The target is an antibiotic biosynthesis monooxygenase from actinomycetes, or possibly one domain of it. Its binding site runs along a helical stretch, where charged side chains alternate with small alanines, and continues into a largely nonpolar loop.

Target sequence: MSQNPVVVTAVFQFRPDARDRVRDALRAAAARVHEEPGCELYALHEAEDRLVLVEKWASRRALDTHSAATAVRDLHARVDDLLLAPAEVTVLSPVPSGRPDRGAL

The starting design is a 90-residue minibinder that meets this site with two helices.

Starting sequence: SPTSHARFELENNQRFVQWFKDYLAGLLAFEQREEEELAGAGEGERASRRAALAEVRKEIAFAREKIEHFKRMAVMWRAIYQFTKLNGLD

Predicted complex (target, then binder):
């Protein structure tokens, strides 16, 4: 049976003057996460007051394994005290719609 | 103000405590499932399941340490908040 992919958004609201440190930590994490089994997307985005990851995992089990991985622990150690709130993590089920190349990740 | 800043920091550290408590609950559920899977595992998958258990147990210990860290920070900011209120630094 085919597995159901999951999409995740993670929002990191950084403290004043912490943008670069949080960005660097997320870039370092991404390099490691891209090598994890089942990682289909781990893409960093930047806004004025936050950094945002958009992620795609081949299955919920791949996401669960990632959540217990060393890259996640190292990321928390580097960024948690630099944030204005805990990272806002949302797990999403894809709802493919319209053109396949524009309606799904 | 010093008082409003201290209140924000206190509340933020309390949010981190709760976040890690929820995270820990998920890790403990994952650990339990992996222990059940290992008990029923064939010889060929046992080593990989023991490795997965070792990793989740490291993450459990990390989450417990983070809970204690943020609890200590909250205690500190509560004291700062009370000091700023008593000294009119609103």
């Amino acid at each position: 049976m085919s597995q159901n992919p999951v999409v995740v958004t993670a929002v990191f609201q950084f403290r004043p003057d912490a943008r670069d440190r949080v960005r660097d930590a997320l870039r370092a994490a991404a390099a490691r996460v891209h090598e994890e089994p089942g990682c289909e997307l781990y893409a960093l985005h930047e806004a004025e007051d936050r950094l945002v990851l958009v992620e795609k995992w081949a299955s919920r089990r791949a996401l669960d394994t990632h959540s217990a991985a060393t890259a996640v622990r190292d990321l928390h150690a580097r960024v948690d005290d630099l944030l204005l709130a805990p990272a806002e993590v949302t797990v999403l089920s894809p709802v493919p719609s319209g053109r396949p190349d524009r309606g799904a990740l | 103000s010093p008082t409003s800043h201290a209140r924000f920091e206190l509340e933020n550290n309390q949010r981190f405590v709760q976040w890690f408590k929820d995270y820990l609950a998920g890790l403990l559920a994952f650990e339990q499932r992996e222990e059940e899977e290992l008990a029923g595992a064939g010889e060929g998958e046992r080593a990989s399941r023991r490795a997965a258990l070792a990793e989740v147990r490291k993450e459990i210990a990390f989450a417990r340490e983070k809970i204690e860290h943020f609890k200590r920070m909250a205690v500190m900011w509560r004291a700062i908040y009370q000091f700023t209120k008593l000294n009119g630094l609103d």

All structures and binding outcomes here are computed predictions, not experimental measurements.

The first step is F30->M, in the binder's first helix, where the phenylalanine rests against the target's D64. With this replacement, the complex is predicted to be far less stable, and no reliable binding pose emerges. Methionine is also nonpolar, but its flexible chain may be a poor substitute for a broad, rigid ring. F30 stays.

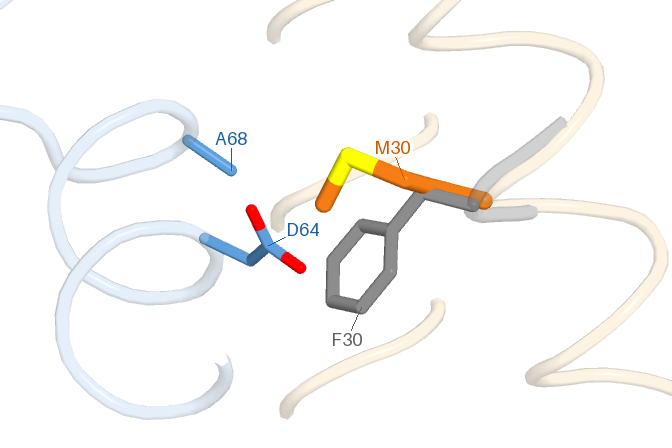
F30->M is overlaid on the earlier pose, with the old side chain in gray, the new one in orange and target residues D64 and A68 in blue. Each close-up shows one of several predicted models, with close polar atoms joined by dashes; only those that persist from model to model count as bonds in the text.

In the binder's second helix, K66->G replaces a lysine that forms a salt bridge with the target's D80. The glycine form is predicted to perform far worse than the starting design, and its placement is uncertain. Glycine removes the positive charge and tends to loosen helices, and either could matter.

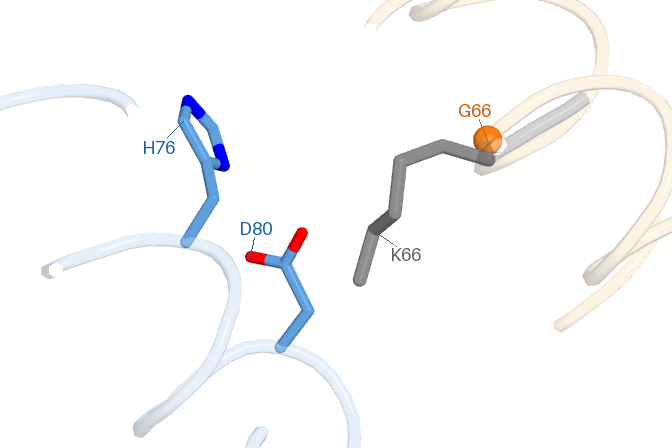
K66->G is overlaid on the earlier pose beside target H76 and D80.

F16->I changes a first-helix ring that lies against the target's D80, A85 and P86. Predicted binding strength shrinks sharply, leaving no dependable pose. Isoleucine is shorter and branches near the backbone, so it probably cannot cover the same patch.

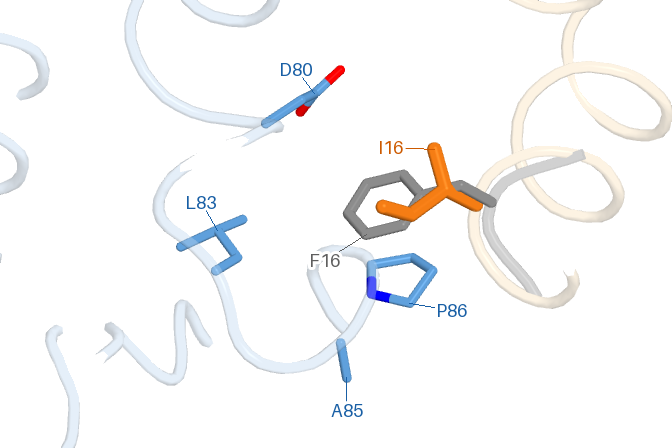
F16->I is overlaid on the earlier pose near target D80, A85 and P86.

K66->N puts a polar amide in place of the lysine paired with target D80. The modelled complex becomes far less stable and has no clear arrangement. Since both asparagine and glycine fail here, lysine's charge and reach are the likely requirements, and K66 remains.

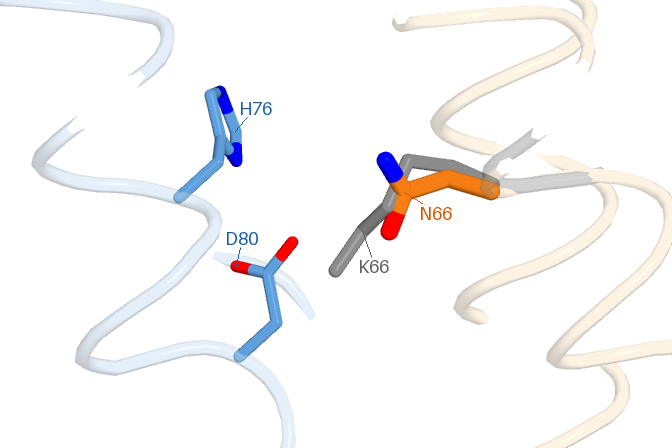
K66->N is overlaid on the earlier pose beside target H76 and D80.

F16->Y adds a hydroxyl to the ring touching target D80, A85 and P86. This form is expected to perform far worse than the starting design, and it cannot be placed with confidence. An aromatic ring alone is apparently not enough: the hydroxyl may crowd the loop or be buried without a partner.

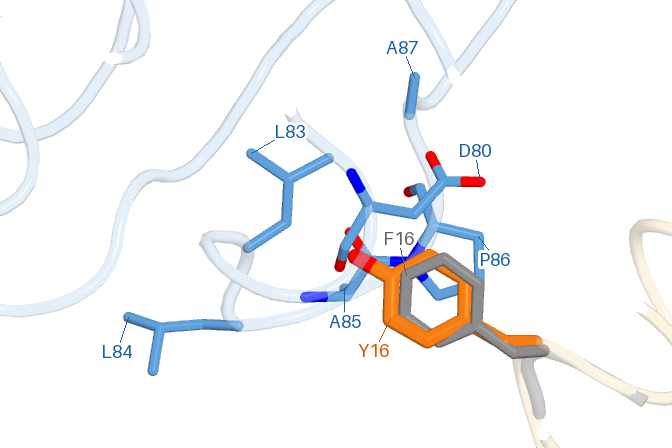
F16->Y is overlaid on the earlier pose with target D80 and L83 through A87.

F16->L offers the same target patch an aliphatic side chain that branches farther out than isoleucine. Computed binding falls steeply, again without a trustworthy pose. Together, the three replacements suggest that this spot needs something both flat and nonpolar, and F16 is retained.

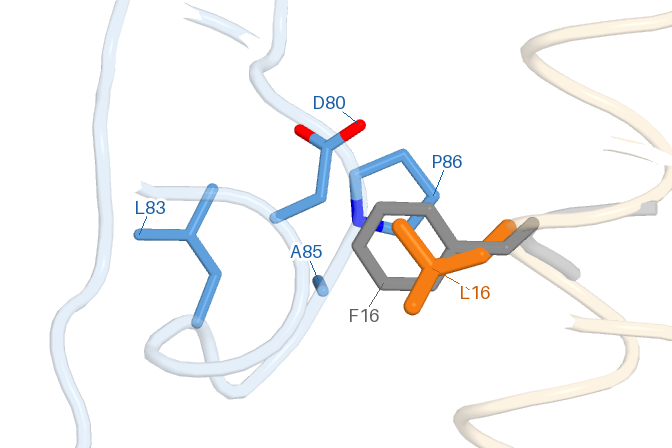
F16->L is overlaid on the earlier pose near target D80, A85 and P86.

F30->H sets a smaller, more polar ring where phenylalanine meets target D64. The complex is predicted to be far less stable, with no convincing pose to inspect. Taken with methionine, this suggests that ring size and nonpolar character both count.

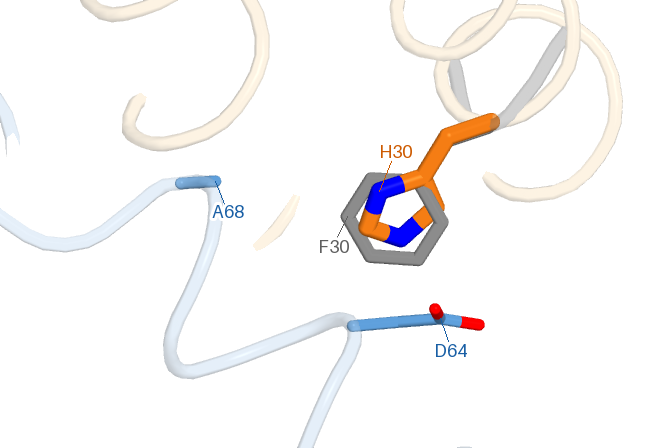
F30->H is overlaid on the earlier pose beside target D64 and A68.

E9->A shortens a glutamate early in the first helix that makes a salt bridge with the target's R15. In the prediction, the alanine form performs far worse than the starting design, and its position is unresolved. Alanine suits helices well, so the missing charge pair is the likelier cause.

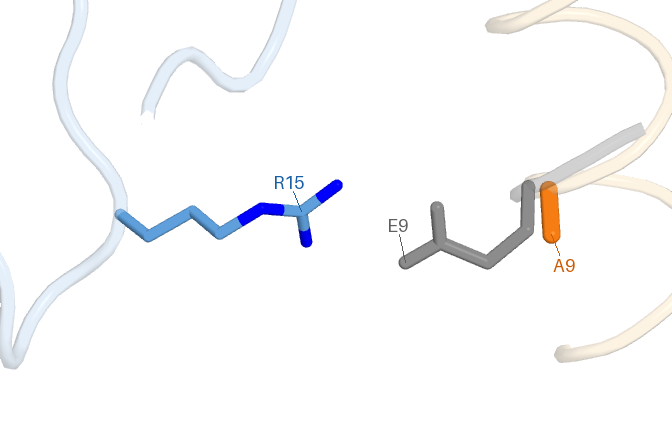
The binder's E9->A is shown with the target's R15.

Y23->N replaces a first-helix tyrosine that hydrogen-bonds to the backbone of target S67. Predicted binding strength persists at about the same level. N23 makes no lasting contact, and binder W19 loses its bond to the backbone of target A87, while binder E59 gains packing against target R73. The tyrosine's bond seems dispensable, but with no gain, the starting design remains the best design so far.

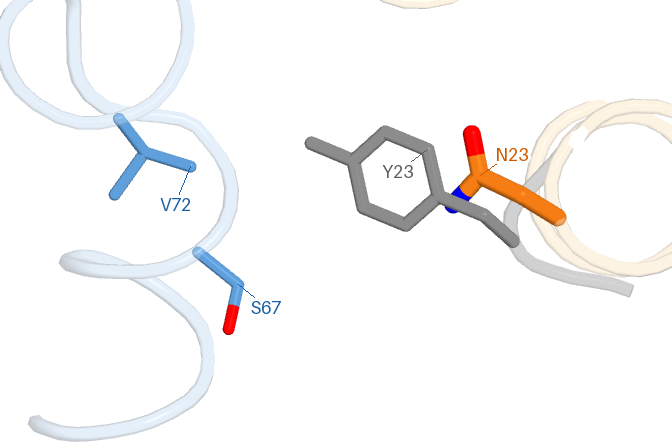
Y23->N is shown with target S67 and V72.

E59->Y alters a second-helix glutamate that touches target A68 and forms a salt bridge with R73. The modelled complex is less stable. The tyrosine hydrogen-bonds to the backbone of target A68, A69 and T70 and lies against all three and R73. However, the salt bridge is gone, and binder V56 no longer touches A68. The bulky ring may hold its helix away from the surface, so more contacts need not mean a better fit. The replacement is dropped.

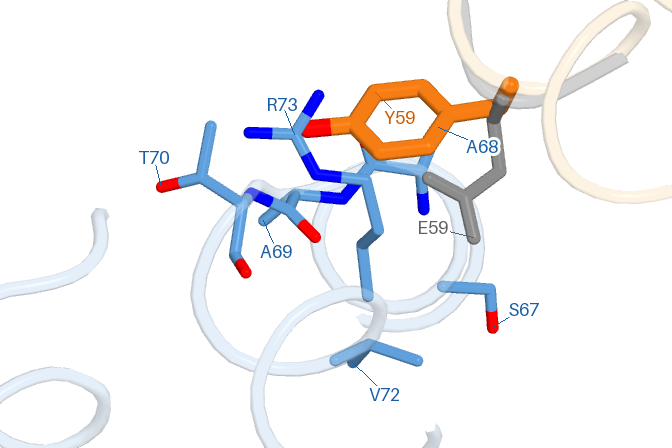
E59->Y is shown with target A68, A69, T70 and R73.

R15->F changes the binder's own R15, a first-helix residue that leans on target P86. This form is predicted to fare far worse than the best design so far and yields no reliable pose. Rings often stack well on proline, so the contacts do not explain the loss.

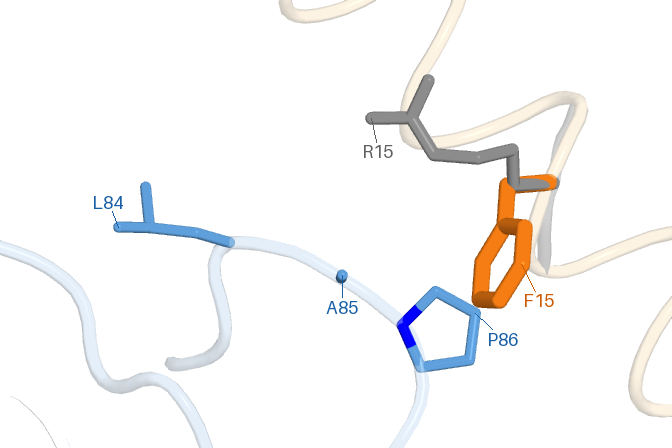
The binder's R15->F is overlaid on the earlier pose near target L84, A85 and P86.

F20->H brings polarity to a first-helix ring that sits against target H76 and D80. Computed binding holds roughly steady. Histidine trades that packing for a hydrogen bond to D80, while binder L27 and F30 gain contact with target A68, and binder E59 packs against R73. Gains and losses may cancel, and the replacement is not carried forward.

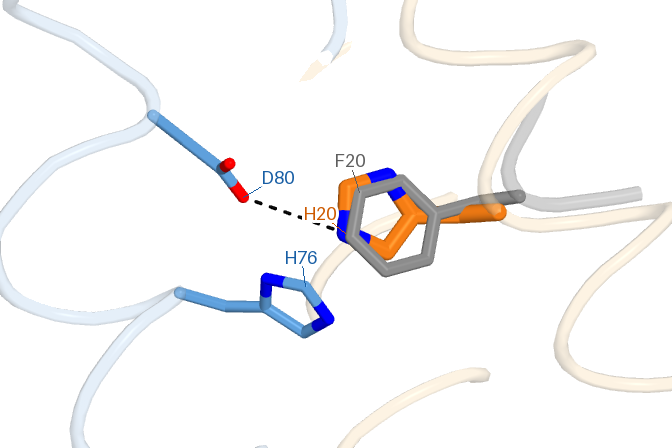
F20->H is shown with target H76 and D80.

F20->Y instead adds a hydroxyl to that same ring beside target H76 and D80. The complex is predicted to be far more stable, making this the best design so far. Tyrosine hydrogen-bonds to both residues and still presses against D80, probably supplying the polar bonding of histidine with more of the packing. Elsewhere, binder E37 gains a salt bridge with target R61, and binder F70 reaches D80.

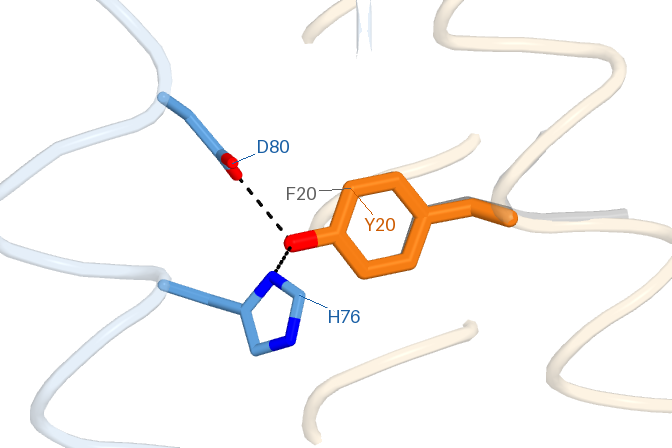
F20->Y is shown with target H76 and D80.

On this new background, Y20->K swaps the tyrosine bonded to target H76 and D80 for a flexible, positive side chain. The lysine form is expected to perform far worse. It bonds to H76 and pairs with D80, but binder K66 loses its own bridge to D80, and binder F62 loses contact with H76. The lysines may compete for one aspartate, with no ring left to fill the space. Y20 stays.

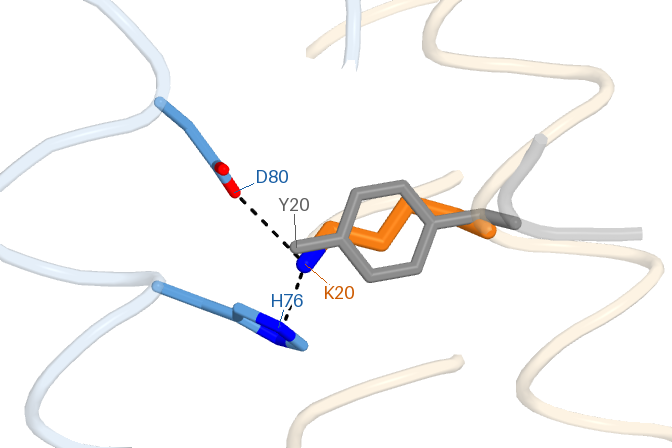
Y20->K is shown with target H76 and D80.

E34->L replaces a first-helix glutamate that forms a salt bridge with target R61. Predicted binding strength grows, and L34 is kept alongside Y20. Leucine only grazes R61, but binder F30 now rests against that arginine. With binder E37 already pairing with R61, E34 may have been redundant, and leucine may also steady the helix.

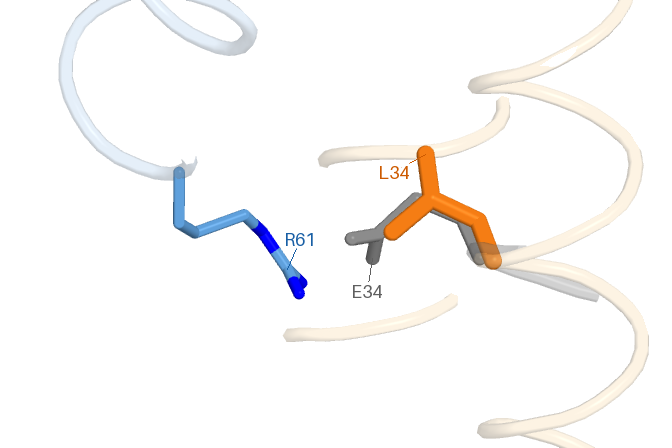
E34->L is shown with target R61.

E59->T places a short polar residue where glutamate now touches target A68 and R73 and pairs with the arginine's charge. The modelled complex becomes more stable, and the replacement is kept. Threonine hydrogen-bonds to R73 and the backbone of A68 while packing against both. Binder Y23 and L27 settle against target S67 and A68, respectively, and binder E55 bonds to the backbone of target T70. Tyrosine also gave up the salt bridge, so threonine's advantage probably lies in its small size, which would allow a closer approach.

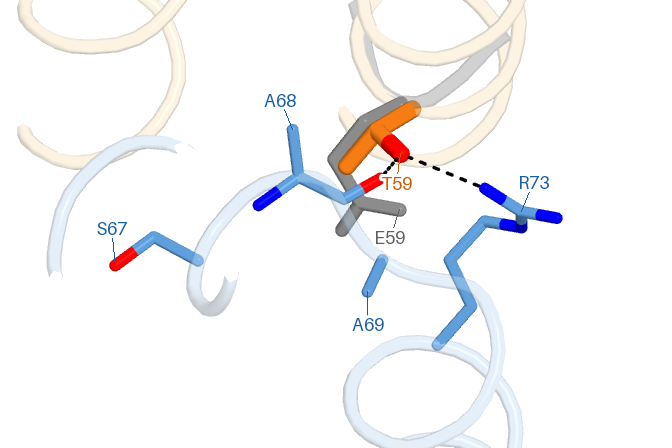
E59->T is shown with target S67, A68, A69 and R73.

The best design overall combines F20->Y, E34->L and E59->T. It is predicted to bind far better than the start, with a confidently modelled interface.

Final sequence: SPTSHARFELENNQRFVQWYKDYLAGLLAFEQRLEEELAGAGEGERASRRAALAEVRKTIAFAREKIEHFKRMAVMWRAIYQFTKLNGLD

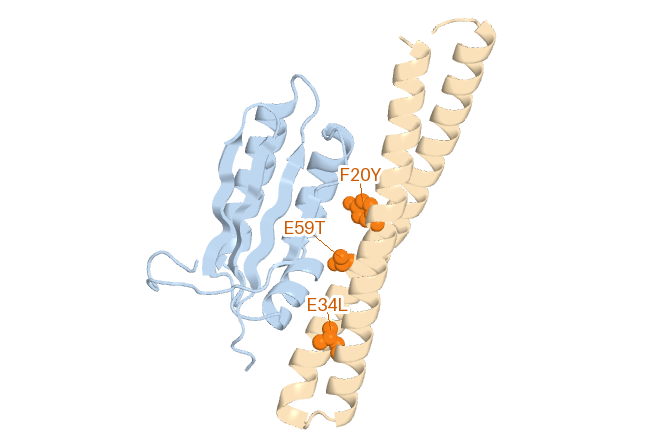
The final complex shows the target in pale blue and the binder in pale orange, with the side chains changed from the start as orange spheres.

For this target, the predictions favor aromatic packing supported by well-placed charges. The binder positions that appear to carry the interface are F16 against target A85 and P86, F30 against target R61, D64, T65 and A68, and Y20, which offers target D80 both a ring and a hydroxyl. They also favor keeping binder K66 paired with target D80, binder E9 paired with target R15, and the binder's own R15 beside target P86. Binder position 59 does best with a small hydrogen-bonding side chain, and position 34 with leucine rather than a second acid near target R61, while position 23 tolerates asparagine.

The changes to avoid, by these predictions, are aliphatic or more polar substitutes for binder F16 and F30, loss of the charges at positions 9, 15 and 66, a bulky ring at 59, and a second lysine aimed at the target's D80.